Nanobody variants against a bacterial nuclear transport factor 2 family protein

A strand glutamate, within hydrogen-bonding reach of the nanobody's CDR2, marked the site on this bacterial nuclear transport factor 2 family protein.

Target sequence: MKTLEQQIQDLTDREEIKELTAHYAHGVARGEGAKVAALFTDDGIFINRLNPNDPPQVVRGRAELDKFYGAIKRNTAVPCIHNHLINLAGDEATGTCSIEVRITRNKRSMIGSGYYEDHFRRENGRWKFVERNCTFFHFVPLLEGWAEKAAGTA

Starting nanobody: QVQLVESGGGMVQPGGSLRLSCAASGFTFSIHSMSWVRRAPGKGPEWVSYINFNGHTTIYADSVKGRFTISRDNAKNTLYLQMNSLKPEDTALYYCARGSITKNLKRAYWGQGTQVTVSS

The predicted pose of the binder on its target:
């Protein structure tokens, strides 16, 4: 049975976690790599799977996170996030949310659709990513799309 | 208190198989990623495999890809490592660890280890 104070803390935690994920998205879009990397714990991990059948890209720990995010340029990747589900457990939490992303890659317009699976921890009064795991259902050139077009007949 | 207890080690011939288990207690297992780490005689710790909190993502060191399979049962608070096609080079003390395990392995939470010995 939750007290009123516990209910308010739960709501506050959920909002702070959602803002953490929004800070990540804004930081990526603006090329603010150092700020994005700082959203992770020192032992944090970012995992990115552009295709469900391919091995993931793995970025582990402070040094790799700083290098990876520090290379992101302004307006190259523009993520939008949606549909948050959050499970709280004291100073730990897990979450999922949807991602749409527009990426310039090798002078091509790429569009991606997928989801994040995240593990969060509150450290020194601030929520951080312990793990951010991104999986794309679609990551394709915008002009090609992901659906096979029927050859003139239904 | 966080406790991780590894079991399932032993001696096997090259080409054999073993399944390691790690019983977890003292924390909410289902929200933590887990790793296997090994320490060969005279060597420092080597990361082996990683699994995220819900099991959807697994990652392997190049030296074990295709031979080892990490898995977890969140209802039983247990982490597993199925080791197939074992080689003498796999001889090591194997540790279950909580977290993603970075290059700074000294700070990971890990158990007492279970010995795996692969020899004729």
């Amino acid at each position: 049975m939750k007290t009123l104070e516990q209910q308010i803390q739960d709501l506050t935690d959920r909002e702070e976690i959602k803002e953490l994920t929004a800070h990540y998205a804004h930081g990526v879009a603006r090329g603010e790599g150092a700020k994005v990397a700082a959203l992770f714990t020192d032992d944090g991990i970012f995992i990115n799977r552009l295709n469900p059948n391919d091995p993931p890209q793995v970025v582990r720990g402070r040094a790799e996170l700083d290098k990876f995010y520090g290379a992101i340029k302004r307006n190259t990747a523009v993520p939008c996030i949606h549909n948050h589900l959050i499970n709280l457990a004291g100073d730990e939490a897990t979450g999922t949310c949807s991602i749409e992303v527009r990426i310039t890659r090798n002078k091509r317009s790429m569009i991606g659709s997928g989801y994040y699976e995240d593990h969060f921890r509150r450290e020194n009064g601030r929520w951080k990513f312990v793990e951010r795991n991104c999986t794309f259902f679609h990551f394709v050139p915008l002009l090609e799309g992901w659906a096979e077009k029927a050859a003139g007949t239904a | 208190q966080v406790q991780l207890v590894e079991s399932g080690g032993g001696m096997v011939q090259p080409g054999g198989s073993l399944r390691l288990s790690c019983a977890a207690s003292g924390f909410t297992f289902s929200i933590h990623s887990m790793s296997w780490v090994r320490r060969a005689p005279g060597k420092g710790p080597e990361w082996v495999s990683y699994i995220n909190f819900n099991g959807h993502t697994t990652i392997y060191a190049d030296s074990v890809k295709g031979r080892f399979t990490i898995s977890r049962d969140n209802a039983k608070n247990t982490l597993y490592l199925q080791m197939n096609s074992l080689k003498p080079e796999d001889t090591a003390l194997y540790y279950c660890a909580r977290g993603s395990i970075t290059k700074n392995l000294k700070r990971a939470y890990w158990g007492q280890g279970t010995q795996v010995t692969v020899s004729s």

That glutamate, E117, belonged to a site made mostly of strands, which also included the acidic E92 and E131, the aliphatic I45, I47 and V58, and the basic R49 and R60. Numbering is sequential along each chain and follows no antibody scheme. All structures and outcomes were computed predictions, and none was measured. Each candidate carried edits to the nanobody and was compared with the parent, the best design up to that point.

1. The first candidate combined S33D in CDR1 with H56L in CDR2. S33 had grazed target E131, while H56 had rested against target E117 and hydrogen-bonded to it. The result was a large predicted loss, with no reliable placement of the nanobody. Aspartate may have been repelled by E131, and leucine could not supply histidine's hydrogen bond, so either edit could have been responsible.

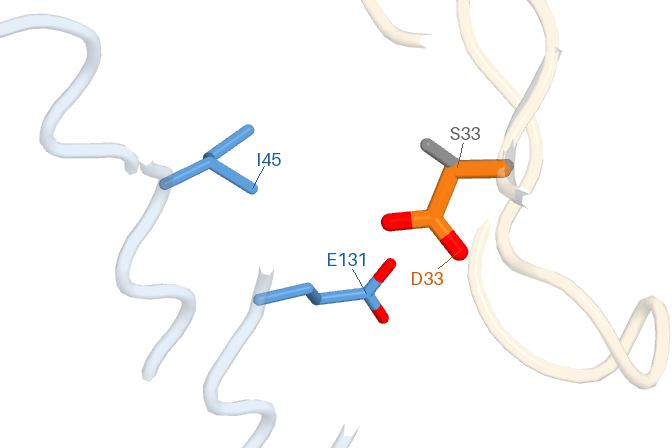
S33D near target I45 and E131, with the variant laid onto the parent's pose (old side chain gray, new one orange, target residues blue). Throughout, dashed lines are the polar contacts of just the one model drawn; the text goes by what most predictions agree on, which may be fewer bonds.

2. N54H and I59Y both lay in CDR2, where N54 had hydrogen-bonded to target E117 and I59 had touched target I47 and V58. Predicted binding was reduced. H54 kept the bond, and Y59 met target I47, R49 and P56 while bonding to N133. Binder T57 gained a bond to E117, but H56 stopped packing there. Crowding around the glutamate was possible, though the contacts gave no clear explanation.

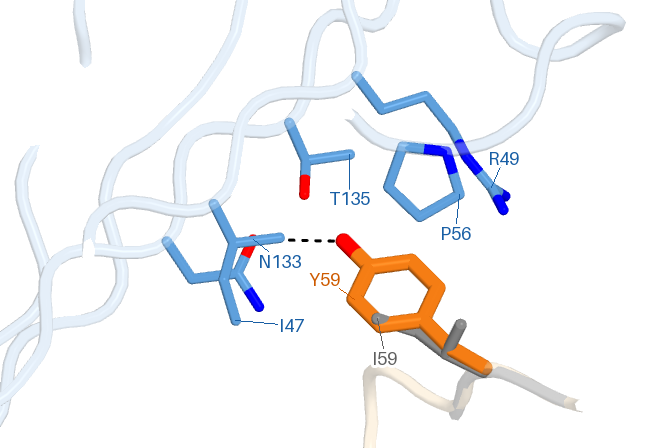
I59Y among target I47, R49, P56 and N133, with the parent laid onto the new pose.

3. N52S in CDR2 was paired with S100N in CDR3. N52 had brushed target E117 and N133; S100 had touched target I45 and bonded to the backbone of D43. This candidate was a poorer predicted binder. N100 made the same contacts as the serine, and S52 only skimmed target E131, leaving little to account for the decline.

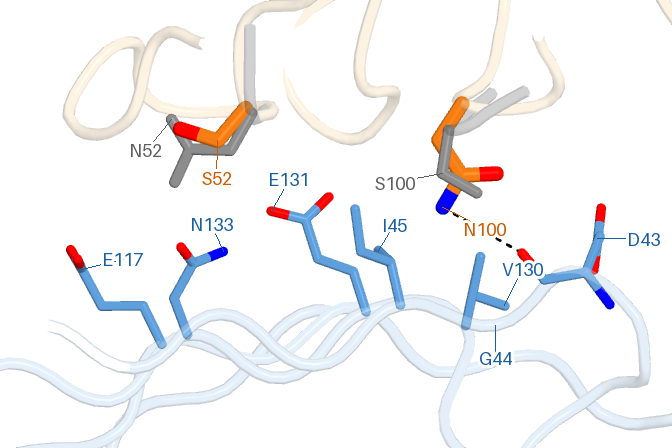
S100N and N52S with target D43, I45, E117, E131 and N133.

4. H32F, Y50F and F53L altered aromatic residues in CDR1 and CDR2. On the target, H32 had contacted H119, Y50 had lain against I47 and bonded to E131, and F53 had covered T94, E117 and D118. Together the edits were predicted to be severely damaging, and no dependable complex emerged. Loss of the tyrosine hydroxyl or of the flat ring at 53 was a plausible cause.

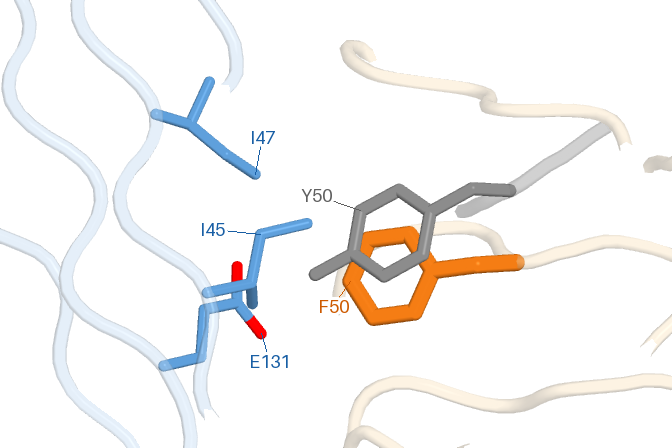
Y50F beside target I45, I47 and E131.

5. I59W and T102F put larger, aromatic side chains into CDR2 and CDR3. I59 had touched target I47 and V58, whereas T102 had no consistent partner. Predicted binding was improved, and this candidate became the parent. W59 lay against target R49 and P56, while F102 took over the contact with V58. The rings probably covered more nonpolar surface between them, although their contributions could not be separated.

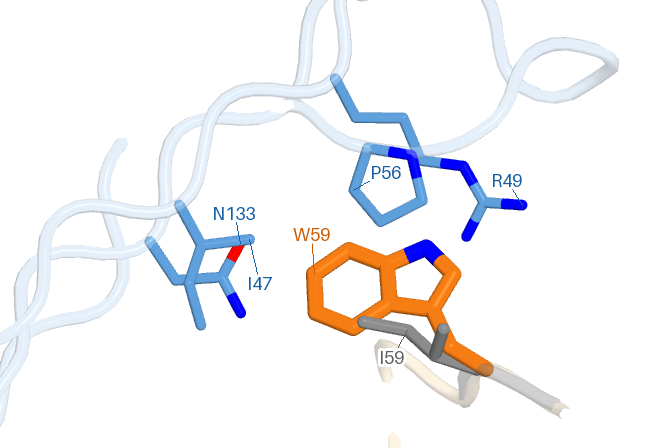
I59W among target I47, R49, P56 and N133, with the earlier binder laid onto the new pose.

6. I31T in CDR1 and I101A in CDR3 each shortened an isoleucine. I31 had rested on target E92 and T94, and I101 had only just reached target R60. The pair gave a predicted gain and was carried forward. T31 kept those neighbours and showed a backbone hydrogen bond to target H119, also seen in the starting design; A101 remained at the fringe of R60. Trimming poorly buried hydrophobic surface may have helped, but the contacts hardly changed.

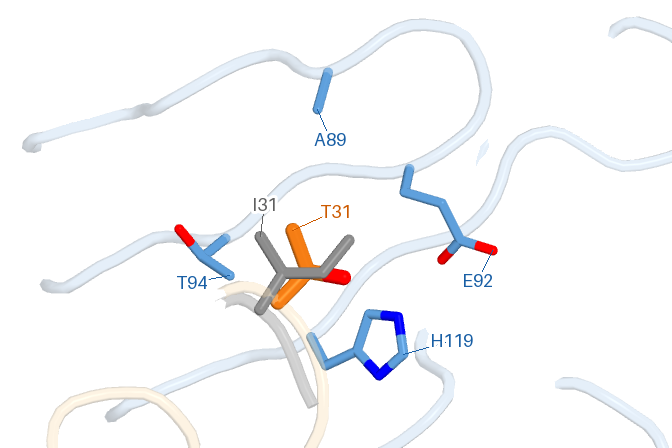
I31T with target A89, E92, T94 and H119.

7. T31I was combined with S100P and F102L. T31 had contacted target E92, T94 and H119. S100 and F102 had both made backbone hydrogen bonds to target R60, with F102 also touching V58. The edits were predicted to impair binding. I31 added packing against H119, P100 met target I45 and I47, and L102 met P56 and V58. The bonds to R60 disappeared, which may have outweighed both the added packing and the relief of a like-charge approach between binder R98 and target R121.

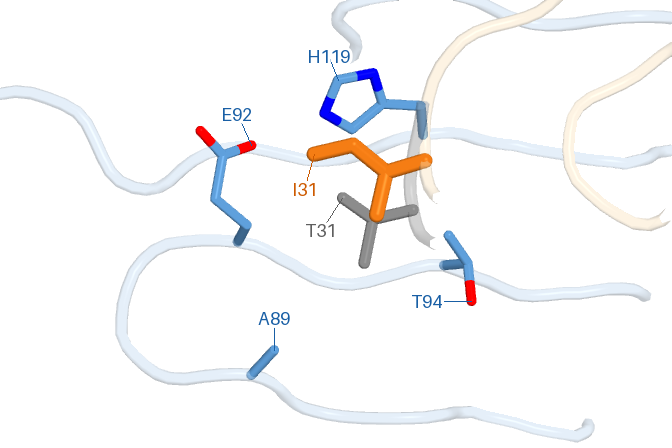
T31I with target A89, E92, T94 and H119.

8. Y50L came with N104Y in CDR3. In this parent, Y50 had packed against target I47 and E131 and hydrogen-bonded to E131 and N133, while N104 had grazed target R60. Predicted binding was sharply reduced, and the binding orientation became uncertain. Leucine offered hydrophobic bulk without tyrosine's reach or hydroxyl, a likely cost, though the larger residue at 104 could also have interfered.

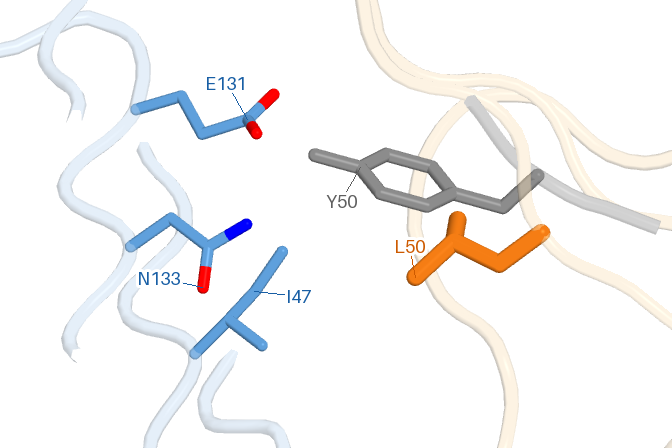
Y50L beside target I47, E131 and N133.

9. The next candidate carried Y50F, S100R and L105F. Y50 had spanned target I47, E131 and N133, S100 had made its backbone bond to target R60, and L105 in CDR3 had no lasting contact. It was a far poorer predicted binder, without a trustworthy pose. Phenylalanine lacked the hydrogen-bonding hydroxyl, and arginine brought positive charge near R60; either might have unsettled the interface.

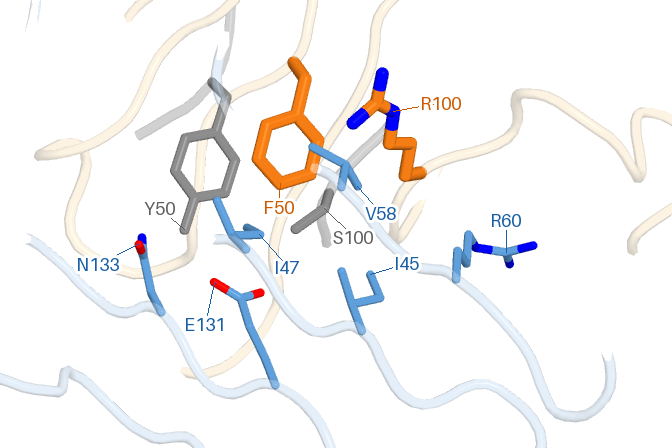
S100R and Y50F with target I45, I47, V58, R60, E131 and N133.

10. N52Y and A101Q enlarged side chains in CDR2 and CDR3. N52 had hydrogen-bonded to target E117 in this parent, and A101 had lightly touched target R60. A large predicted loss followed, leaving no contacts that could be read with confidence. Since position 101 had earlier accommodated isoleucine, a tyrosine crowding the polar residues around E117 seemed the likelier cause.

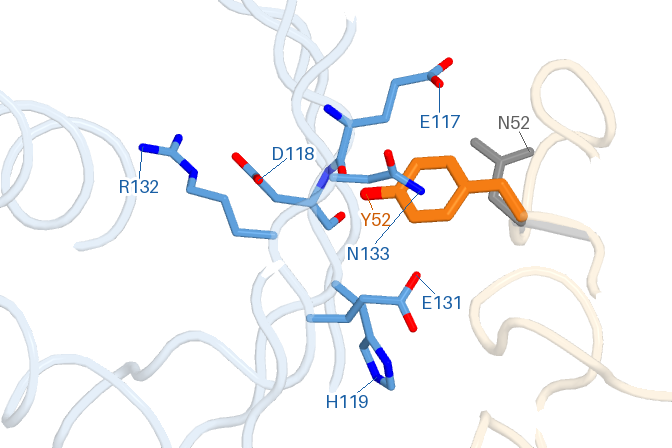
N52Y near target E117, H119, E131 and N133, with the variant laid onto the parent's pose.

11. S33Q, W59I and K103P involved all three CDRs. On the target, S33 had bonded to E131, W59 had touched I47 and P56, and K103 had formed a salt bridge with E64 and a hydrogen bond to the V58 backbone. The set was predicted to impair binding greatly, and the complex was poorly defined. Proline removed the charge and may have distorted CDR3, while glutamine may have been too long for position 33.

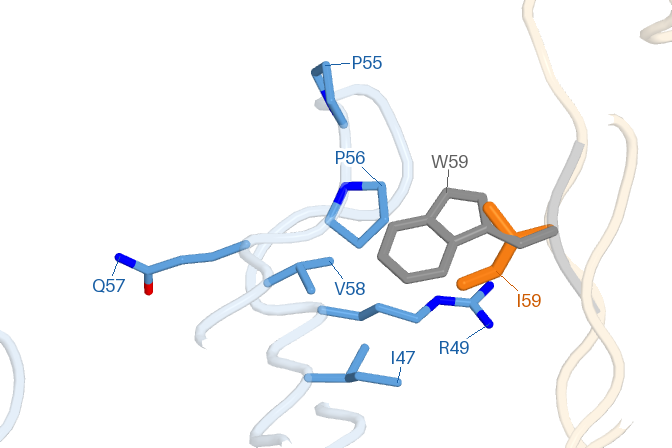
W59I near target I47, R49, P56 and V58, with the variant laid onto the parent's pose.

12. Y50H was accompanied by S100T and L105N. Y50 had engaged target I47, E131 and N133, and S100 target R60, while L105 had no regular partner. Predicted binding fell steeply, with no convincing docked arrangement. Although aromatic and polar, histidine was perhaps too short to reproduce tyrosine's bonds. A branched residue at 100 might also have disturbed the loop.

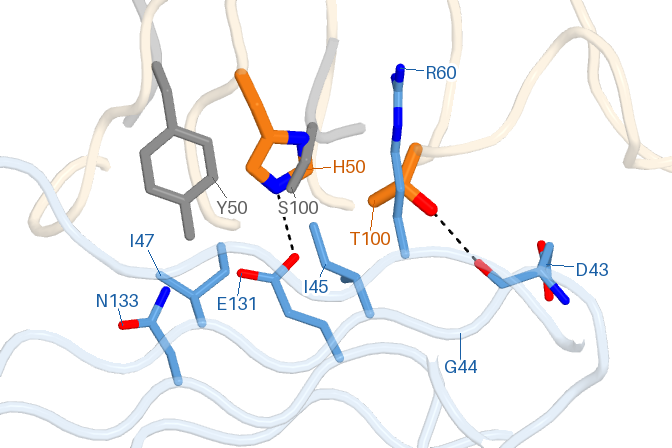
Y50H and S100T with target D43, I45, I47, R60, E131 and N133.

13. S33D and N54H changed residues that had hydrogen-bonded to target E131 and E117, respectively. This combination was predicted to be highly damaging, and the nanobody could not be placed reliably. Both candidates containing S33D fared very badly, consistent with repulsion from E131, although that edit was never tested alone.

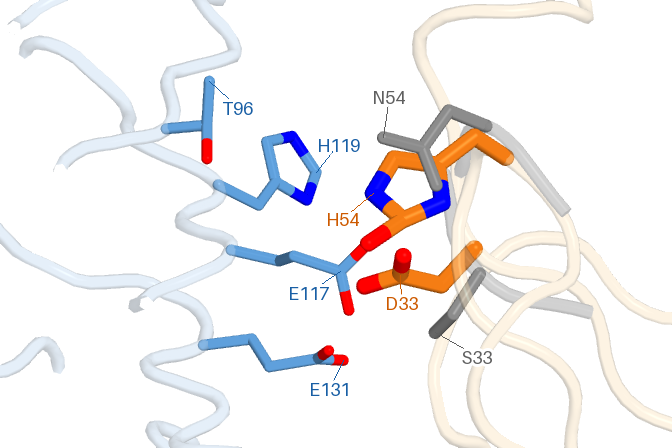
S33D and N54H with target T96, E117, H119 and E131.

14. T31N and F53P affected neighbouring parts of the interface. T31 had touched target E92 and T94 with a backbone bond to H119, and F53 had lain across target T94 and E117. The candidate was a much poorer predicted binder, and its pose was unresolved. Proline probably sacrificed the ring's coverage and constrained the CDR2 turn; the effect of asparagine remained unknown.

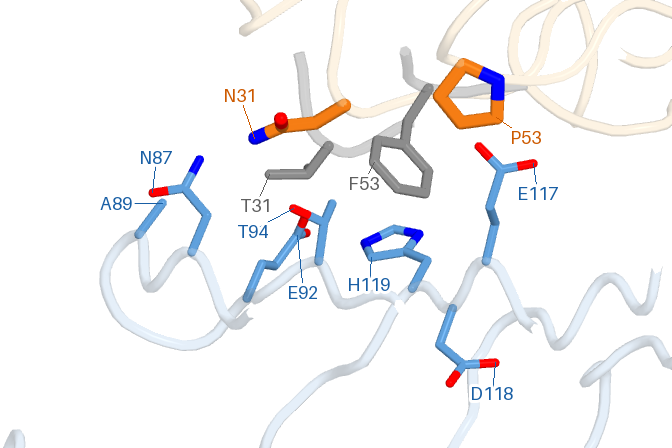
T31N and F53P with target E92, T94, E117, D118 and H119.

15. Y50E was paired with F102V. Y50 had contacted target I47, E131 and N133, while F102 had leaned on target V58 and made a backbone bond to R60. The predicted loss was large, and no credible binding mode remained. A carboxylate facing E131 would be expected to repel it, and valine offered less surface to V58.

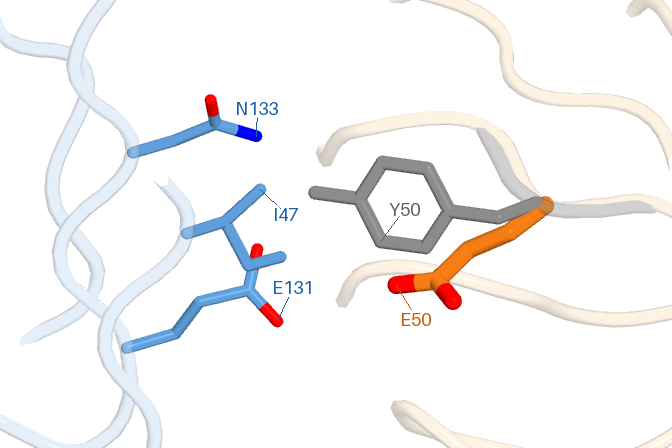
Y50E near target I47, E131 and N133, with the variant laid onto the parent's pose.

16. Y50N and T57K replaced CDR2 hydroxyl residues. Y50 had bonded to target E131 and N133 beside I47, and T57 to target E117. Predicted binding was greatly reduced, leaving the interface geometry in doubt. Asparagine probably lacked the length and packing surface of tyrosine. Any attraction between lysine and E117 was insufficient to compensate, and its bulk may have added to the problem.

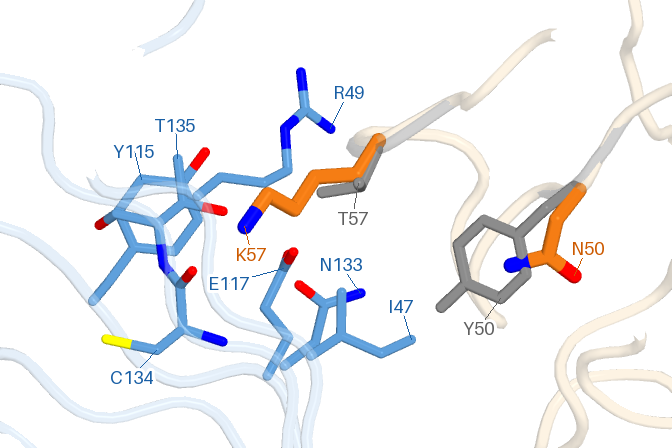
T57K and Y50N near target I47, R49, E117 and N133, with the variant laid onto the parent's pose.

17. T31I, H32Y and T57S were made together. On the target, T31 had contacted E92, T94 and H119, H32 had rested against H119, and T57 had bonded to E117. The edits were predicted to be advantageous and were kept. Y32 retained H119 and added packing and a hydrogen bond to E92. I31 exchanged its backbone bond to H119 for packing, S57 bonded to target N133 instead of E117, and binder R98 no longer sat close to target R121. Tyrosine's longer reach was a plausible contributor, but no edit was isolated.

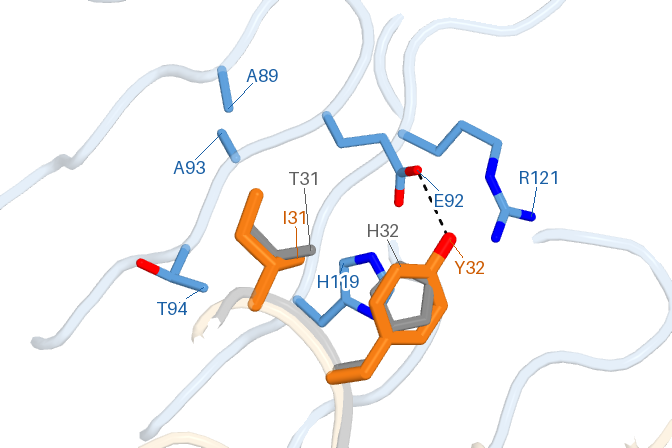
T31I and H32Y with target E92, T94, H119 and R121.

Candidate 17 was the best overall, a far better predicted binder than the starting design, with a confidently modelled interface. It differed from the start by H32Y, T57S, I59W, I101A and T102F.

Final nanobody: QVQLVESGGGMVQPGGSLRLSCAASGFTFSIYSMSWVRRAPGKGPEWVSYINFNGHSTWYADSVKGRFTISRDNAKNTLYLQMNSLKPEDTALYYCARGSAFKNLKRAYWGQGTQVTVSS

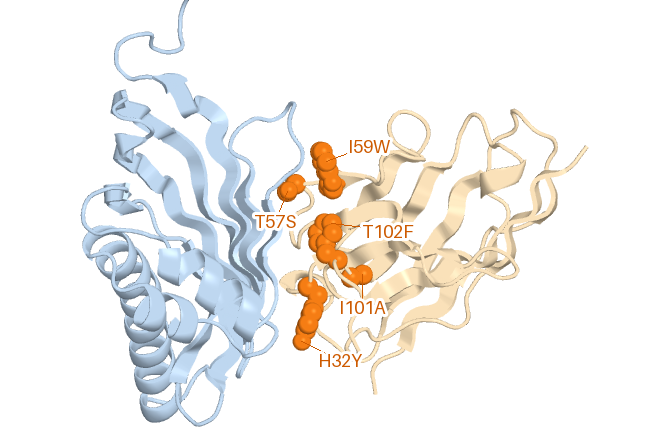
The whole final complex, with the target pale blue, the binder pale orange and side chains that differ from the start as orange spheres.

Against this target, the predictions favored uncharged hydrogen-bond donors facing the strand glutamates: binder N52, N54 and H56 at E117, S33 and Y50 at E131, and Y32 at E92, with Y50 and S57 also reaching N133. Tyrosine appeared especially suited to position 50, combining those bonds with packing against target I47. Every candidate that replaced it suffered a large predicted loss, though each carried other edits.

Around this polar centre, the predictions favored aromatic coverage, with binder F53 over target T94 and E117, W59 against P56, and F102 against I45 and V58. In CDR3, the preferred arrangement had S100 and the F102 backbone bonding to target R60, a small residue at 101, and K103 paired with target E64. Position 31 appeared more permissive, as both threonine and isoleucine featured in predicted gains.

The changes to avoid, all inferred from combined edits, were acidic residues facing target E131, larger side chains at binder 33, 52 and 54, replacement of S100, loss of the donor at 56, lysine at 57, smaller aliphatic residues at 53 and 102, and proline at the contacting positions 53, 100 and 103.